# Fitting a helical minibinder to a helix-turn-helix protein

The site on this helix-turn-helix protein from Bacillota poses a mixed chemical problem. Aromatic and aliphatic side chains lie close to charged groups and exposed loop backbone, so a partner has to cover nonpolar surface while leaving polar groups either paired or in water. The binder considered here has 79 residues arranged in two helices.

Target sequence: MKKDTYNVEGIEIEVEHIDRNDGNRERRLVAYQFKAIREQSGMNRKEFSEWLGIPYRTMQEWELGRRQMPDYVLRLIAYKVKMEKERGNL

Starting binder sequence: MSEEERRERREWRKFLLEAGKKLLVLKEEVKAEYRRKIREARRSGDLKEARQLAEDYRKFAGLIKRLYEFVMEMLRLLQ

Co-folded model of the target and the binder:
């Protein structure tokens, strides 16, 4: 299985390779990165949605790539997870 | 603080300033999106979906507000 590596705010993320010609590449990539950030937080989808304060349905849509998350939002969430881990709150 | 650390701090501050501006725009875009979706659900008679969409909007708007507050807090810490 071929994987690509990304770094989002110091969080190293491995995702399955996405074909360059996939018309949904950006949405799928951000979704994989978001899932990885949640997994590194130690929270399941329900816990993470409650921590972020978003609807579970929105959590699913973002993680499954059904809704486009802006990249700056992904970066802010990644940074927030990183800071809370460093502070011992996660 | 090393020169690399100072550069990273400046780049991060630039990102936070721009992200704050984008969050204000996103707030208005999300509001408009959900107003459209709720209107359509009501027009089609799907009142359960209209209520769910209203709740989803409140939560999404809440996230945007909290991210904005987070950006502002981070900018204060960089001063």
């Amino acid at each position: 299985m071929k994987k690509d590596t990304y770094n989002v705010e110091g969080i190293e993320i491995e995702v399955e390779h996405i074909d360059r010609n996939d018309g949904n590449r950006e949405r799928r990539l951000v979704a994989y990165q978001f899932k990885a950030i949640r997994e590194q937080s130690g929270m399941n989808r329900k816990e993470f949605s409650e921590w972020l304060g978003i609807p579970y349905r929105t959590m699913q849509e973002w993680e499954l790539g059904r809704r486009q998350m802006p990249d700056y939002v992904l970066r802010l969430i990644a940074y927030k997870v990183k800071m809370e881990k460093e502070r011992g709150n996660l | 603080m090393s020169e690399e650390e100072r550069r990273e701090r400046r780049e991060w501050r630039k990102f936070l300033l721009e992200a704050g501006k984008k969050l204000l725009v996103l707030k208005e875009e999300v509001k408009a999106e959900y107003r459209r979706k709720i209107r359509e659900a009501r027009r089609s008679g799907d009142l359960k979906e209209a209520r769910q969409l209203a709740e989803d909007y409140r939560k999404f708007a809440g996230l945007i507000k909290r991210l904005y507050e987070f950006v502002m807090e981070m900018l204060r810490l960089l001063q």

All complexes described are computed models, and the binding outcomes drawn from them are predictions, not measurements. Each variant is compared with the parent sequence, meaning the best design up to that point, and a mutation is carried forward only where stated.

## 1. K22I

K22, on the binder's first helix, lies against target Y72 and shares a hydrogen bond with it involving the backbone. Isoleucine here is expected to hurt badly. The variant cannot be placed reliably on the target, so its contacts are unknown. A short, branched side chain may be unable to reproduce lysine's reach along the ring.

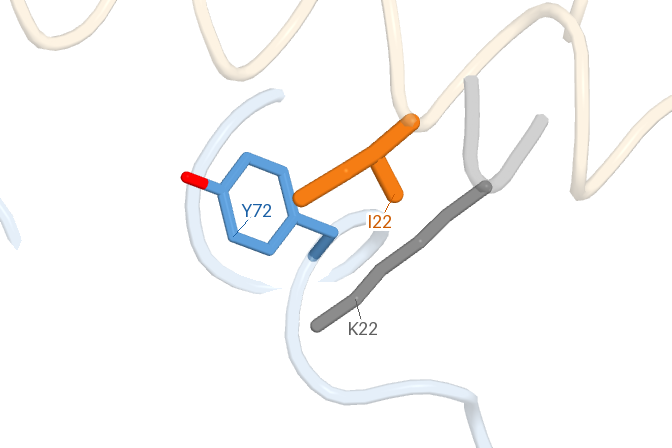
K22I beside target Y72, with the old side chain in gray, the new one in orange and target residues in blue. The close-ups each come from a single predicted structure, whose polar contacts are dashed; some don't hold up in repeat predictions, and the text doesn't count them.

## 2. L26R

A turn further along, binder L26 only grazes target Y72 and V73. The arginine variant is a far poorer predicted binder. R26 still brushes Y72, but the hydrogen bond from binder K22 to Y72 disappears, as does the salt bridge from binder E33 to target R67. A charge beside this nonpolar patch probably disturbs how the helix sits.

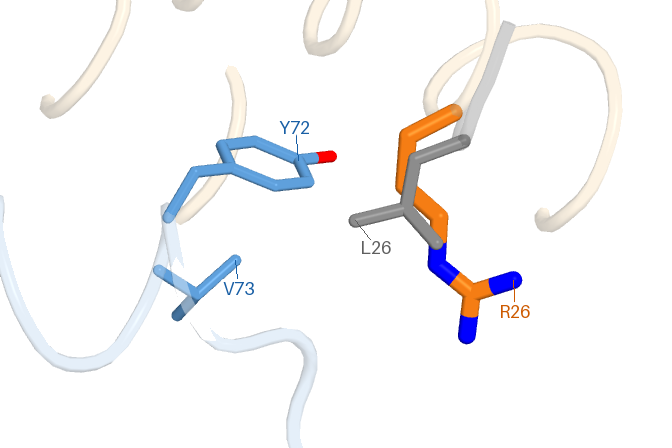
L26R with target Y72 and V73.

## 3. L23G

Binder L23 also rests on target Y72, and glycine removes its side chain. This is expected to hurt. G23 makes a backbone hydrogen bond to Y72, and binder L26 and L67 gain packing, but K22 loses its hydrogen bond and binder F70 leaves target K80. The rearrangement apparently fails to repay the loss of leucine's surface and helix-forming tendency.

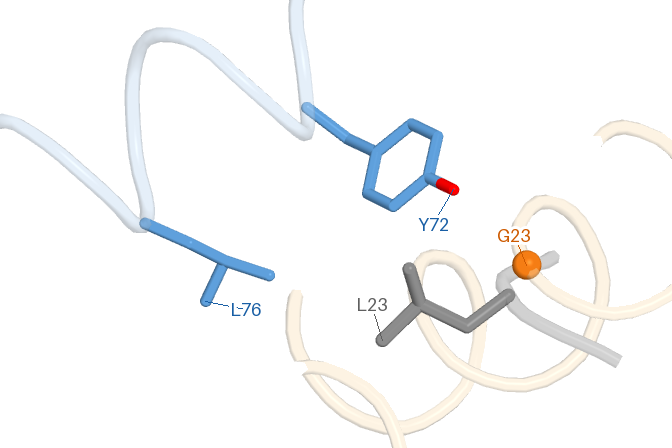
L23G with target Y72 and L76.

## 4. R76E

This mutation reverses the charge of binder R76, a second-helix residue with no lasting target contact. Predicted binding is essentially unchanged. Glutamate also stays clear of the target, which probably explains why either charge serves.

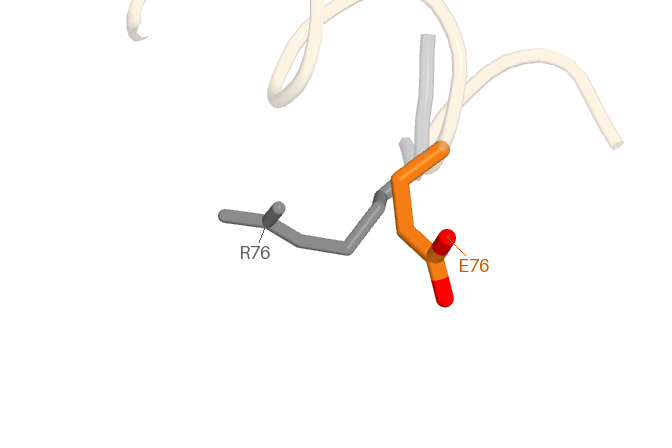
R76E, with no target residue near enough to be drawn.

## 5. F15S

The ring of F15, on the binder's first helix, lies against target Y72, R75 and L76. Serine gives a much poorer predicted binder, for which no dependable bound arrangement emerges. A small hydroxyl-bearing side chain presumably cannot replace the broad nonpolar cover that phenylalanine gives this target helix.

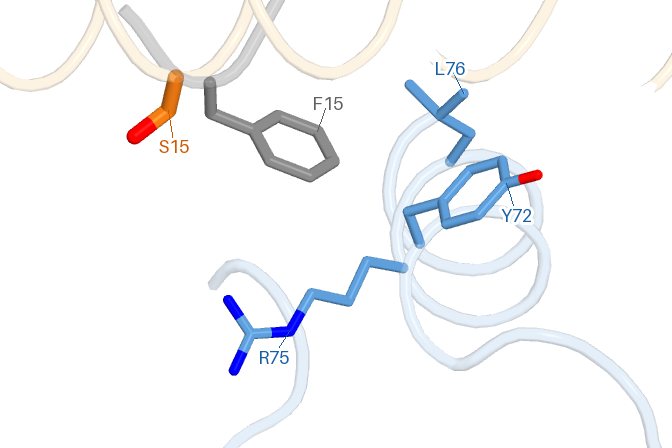
F15S with target Y72, R75 and L76.

## 6. L67D

Binder L67 meets target L76 from the second helix, leucine against leucine. Changing it to aspartate is expected to hurt severely. The modelling leaves the variant's placement uncertain, but a likely cause is the cost of stripping water from a carboxylate to bury it against hydrocarbon.

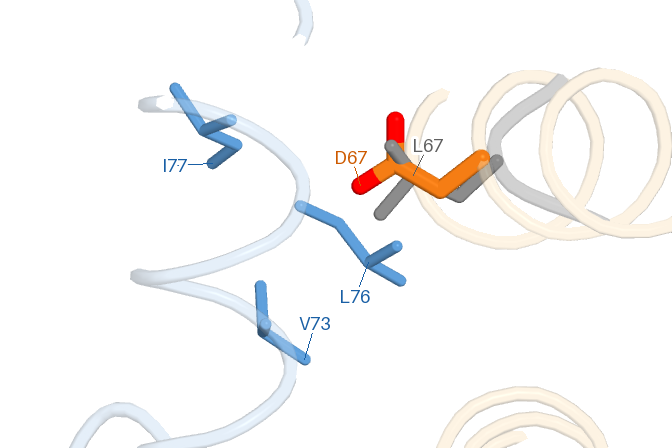
L67D laid onto the parent sequence's pose, with target V73, L76 and I77.

## 7. K59Y

Binder K59 runs along I54 and P55 in a target loop. With tyrosine in its place, predicted binding is far weaker. The ring contacts target G53 and P55 but not I54, and binder F60 comes away from target R67, although binder E73 gains a salt bridge to target R87. Lysine's flexible chain may follow this loop better than a rigid ring does.

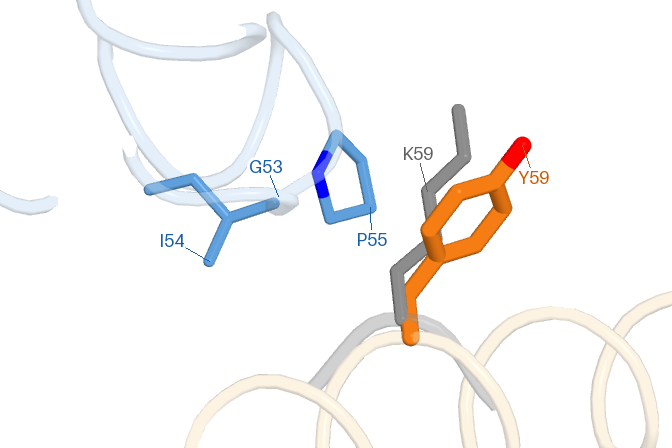
K59Y with target G53, I54 and P55.

## 8. W12K

Early in the first helix, binder W12 touches target E9 and Y79. The lysine variant is a better predicted binder and becomes the parent sequence. K12 keeps the Y79 contact and forms a salt bridge with E9, despite lying near the like charge of target K82. Binder L16 now also reaches Y79, while binder A19 and L23 meet target L76. Charge pairing may contribute, and removing the bulky indole may let the helix settle closer.

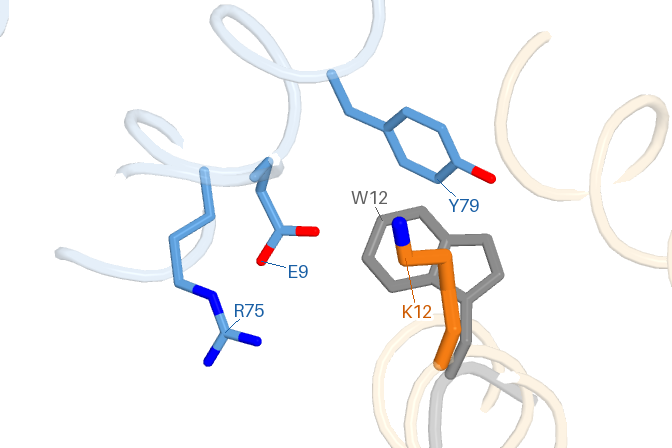
W12K with target E9, R75 and Y79.

## 9. L53E

Binder L53, on the second helix, makes only glancing contact with target R57. Glutamate is expected neither to help nor to hurt. E53 forms no persistent contact, suggesting that an opposite charge nearby is not enough to secure a salt bridge.

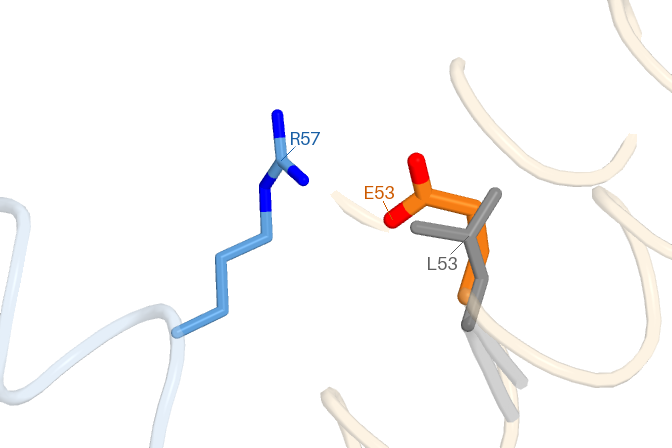
L53E beside target R57.

## 10. F70Y

Binder F70 sits against target Y79, K80 and M83, and tyrosine adds just a hydroxyl to it. The result is a far poorer predicted binder. Y70 retains Y79 and K80, but both it and binder M74 lose M83, and binder L16 loses Y79. The hydroxyl probably fits poorly in this snug setting, displacing the ring and affecting both helices.

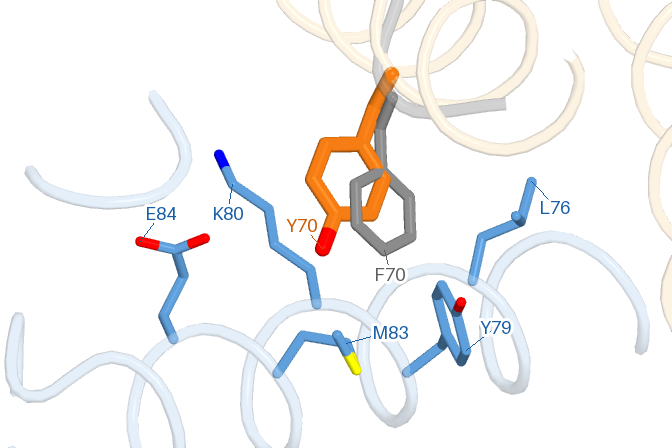
F70Y with target L76, Y79, K80, M83 and E84.

## 11. Q52E

Binder Q52 lies just within reach of target R57. Turning its amide into a carboxylate leaves predicted binding about where it was. E52 has no steady partner on the target, perhaps because water satisfies it just as well.

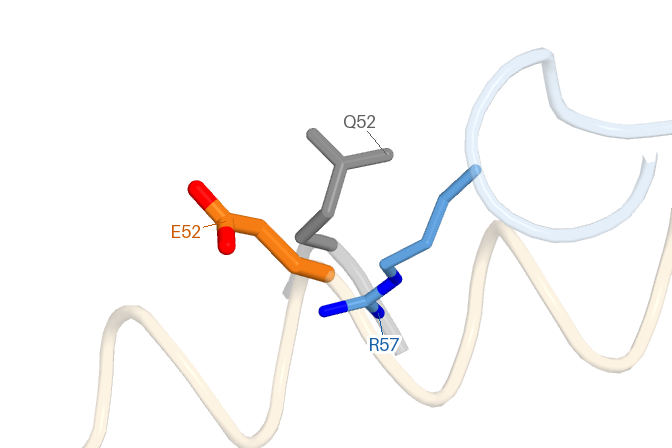
Q52E beside target R57.

## 12. E33W

E33, on the binder's first helix, forms a salt bridge with target R67. Tryptophan makes little difference to expected binding. W33 holds no lasting target contact, binder F60 gains packing against target P55 and T58, and binder L63 loses target W62. These shifts may offset one another, or the salt bridge may be worth little.

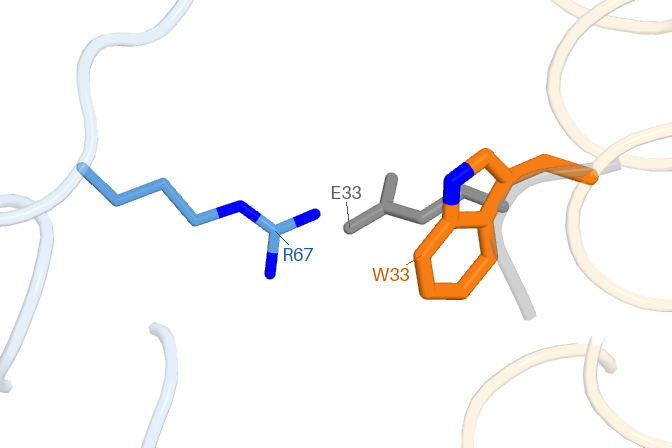
E33W beside target R67.

## 13. L63F

In the middle of the second helix, binder L63 contacts target L52, I54 and W62. Phenylalanine is expected to help, and it joins W12K in the parent sequence. F63 preserves those contacts and extends to target V73 and I77. The larger ring appears to fill a hydrophobic pocket that leucine only partly occupies.

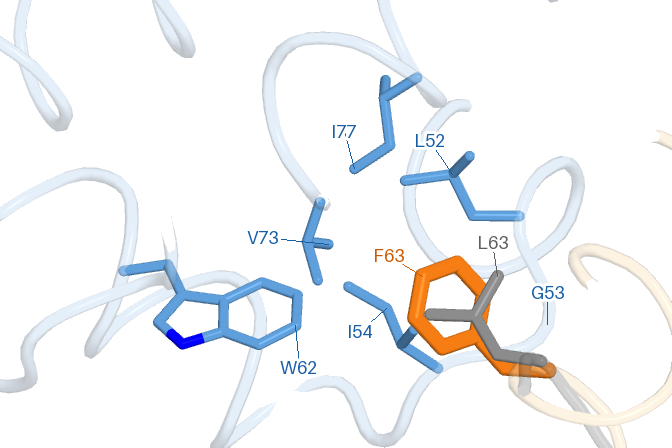
L63F with target L52, G53, I54, W62, V73 and I77.

## 14. Q52I

Binder Q52, still skimming target R57, is now exchanged for a branched hydrocarbon. The variant is about as good a predicted binder as the parent sequence. I52 touches R57 just as lightly, and binder D56 loses its salt bridge to that arginine, which suggests that the pairing is dispensable.

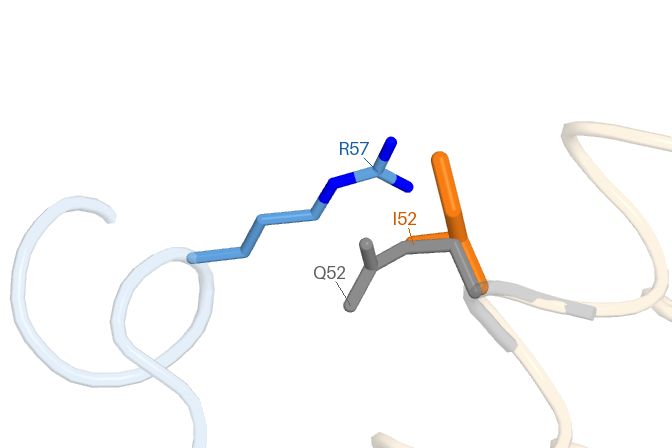
Q52I beside target R57.

## 15. Q52M

Methionine offers a flexible nonpolar replacement for the same glutamine at the fringe of target R57. No appreciable change in binding is expected. M52 also makes only marginal contact, so this position seems too peripheral for these differences in chemistry to matter.

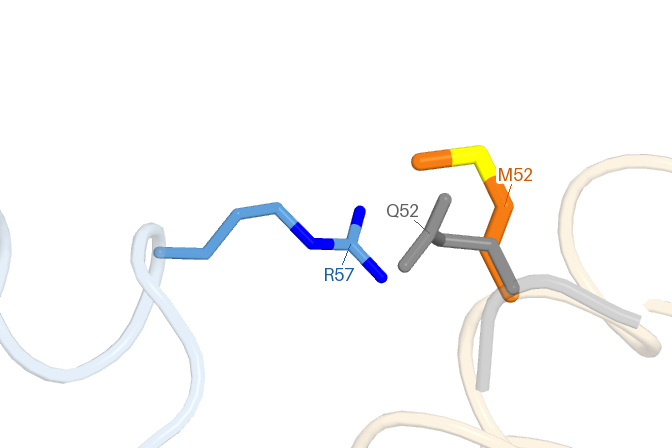
Q52M beside target R57.

## 16. F63P

Binder F63 occupies the pocket lined by target L52, I54, W62, V73 and I77. Proline is expected to hurt greatly. P63 reaches only I54, binder F15 loses target Y72, and the salt bridges of binder E33 and E49 break, though binder R66 gains packing against target G53. Proline probably both empties the pocket and distorts the helix, since it lacks a backbone NH for helical hydrogen bonding.

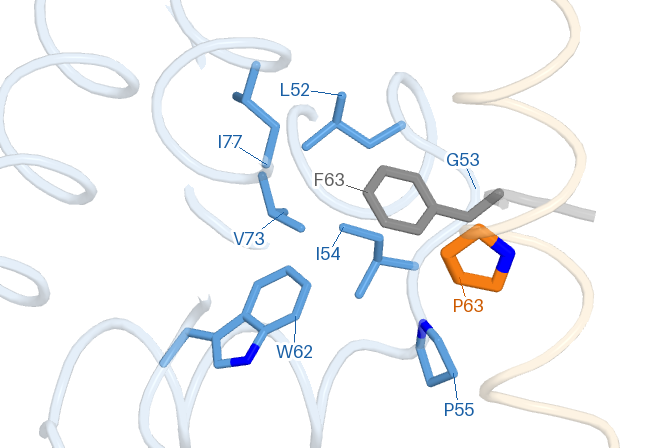
F63P with target residues including L52, I54, W62, V73 and I77.

## 17. L26W

Binder L26, in light contact with target Y72 and V73, is here enlarged to tryptophan. Predicted binding stays roughly level. W26 packs against target W62, P70 and V73, and the contacts do not explain why this brings no gain. Taken with L26R, the result suggests that the position accepts nonpolar bulk more readily than positive charge.

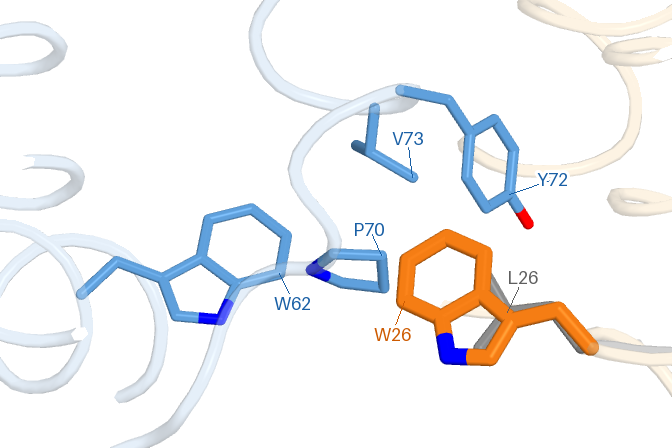
L26W with target W62, P70, Y72 and V73.

## 18. R66W

Binder R66 donates a hydrogen bond to the backbone of target L52. The tryptophan variant is neither a better nor a poorer predicted binder. W66 gives up that bond and lies against target W51, L52 and K80, plausibly trading a polar interaction for packing of similar value.

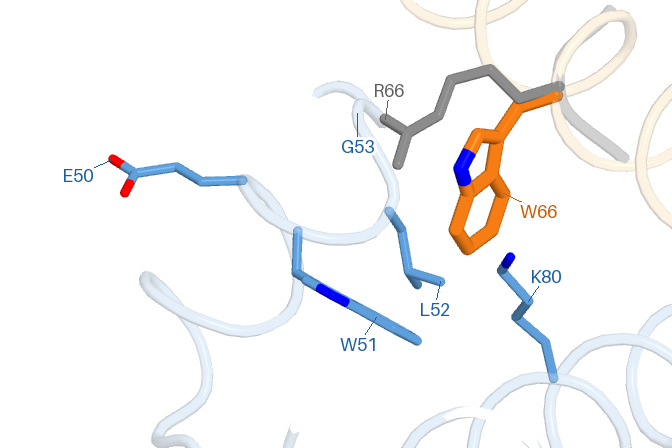
R66W with target E50, W51, L52, G53 and K80.

## What this target wants from a binder

The best design in the series is W12K/L63F, a far better predicted binder than the starting sequence.

Final binder sequence: MSEEERRERREKRKFLLEAGKKLLVLKEEVKAEYRRKIREARRSGDLKEARQLAEDYRKFAGFIKRLYEFVMEMLRLLQ

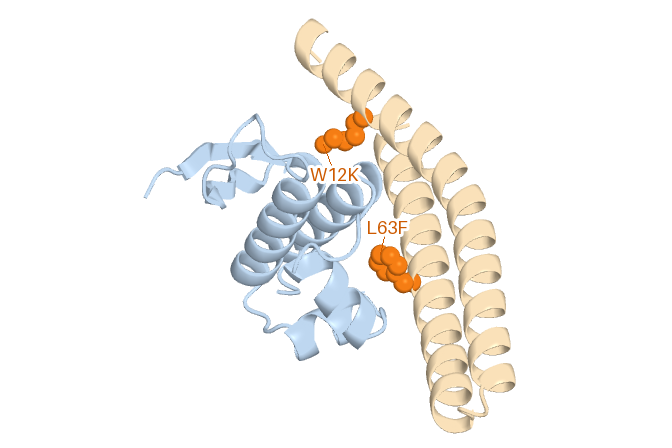
The whole final complex, with the target in pale blue, the binder in pale orange and the side chains changed by W12K/L63F as orange spheres.

The predictions favor a closely fitted nonpolar core built from both binder helices. Phenylalanine at 63 suits the pocket formed by target L52, I54, W62, V73 and I77. Binder F15, L23, L67 and F70 cover the target helix running from Y72 to M83. Around this core, the long, flexible lysines at 22 and 59 are strongly preferred to the replacements tried. Lysine also outperforms tryptophan at 12, although its salt bridge to target E9 does not persist in the final model, whereas the added packing by binder L16, A19 and L23 does.

The margins look more permissive. The mutations tried at binder positions 33, 52, 53, 66 and 76 barely alter predicted binding, and extra contact from tryptophan at 26 brings no clear benefit. What the predictions disfavor is shrinking the side chains at 15 or 23, introducing aspartate at 67 or arginine at 26, adding a hydroxyl to F70, placing isoleucine at 22 or tyrosine at 59, and interrupting the second helix with proline at 63.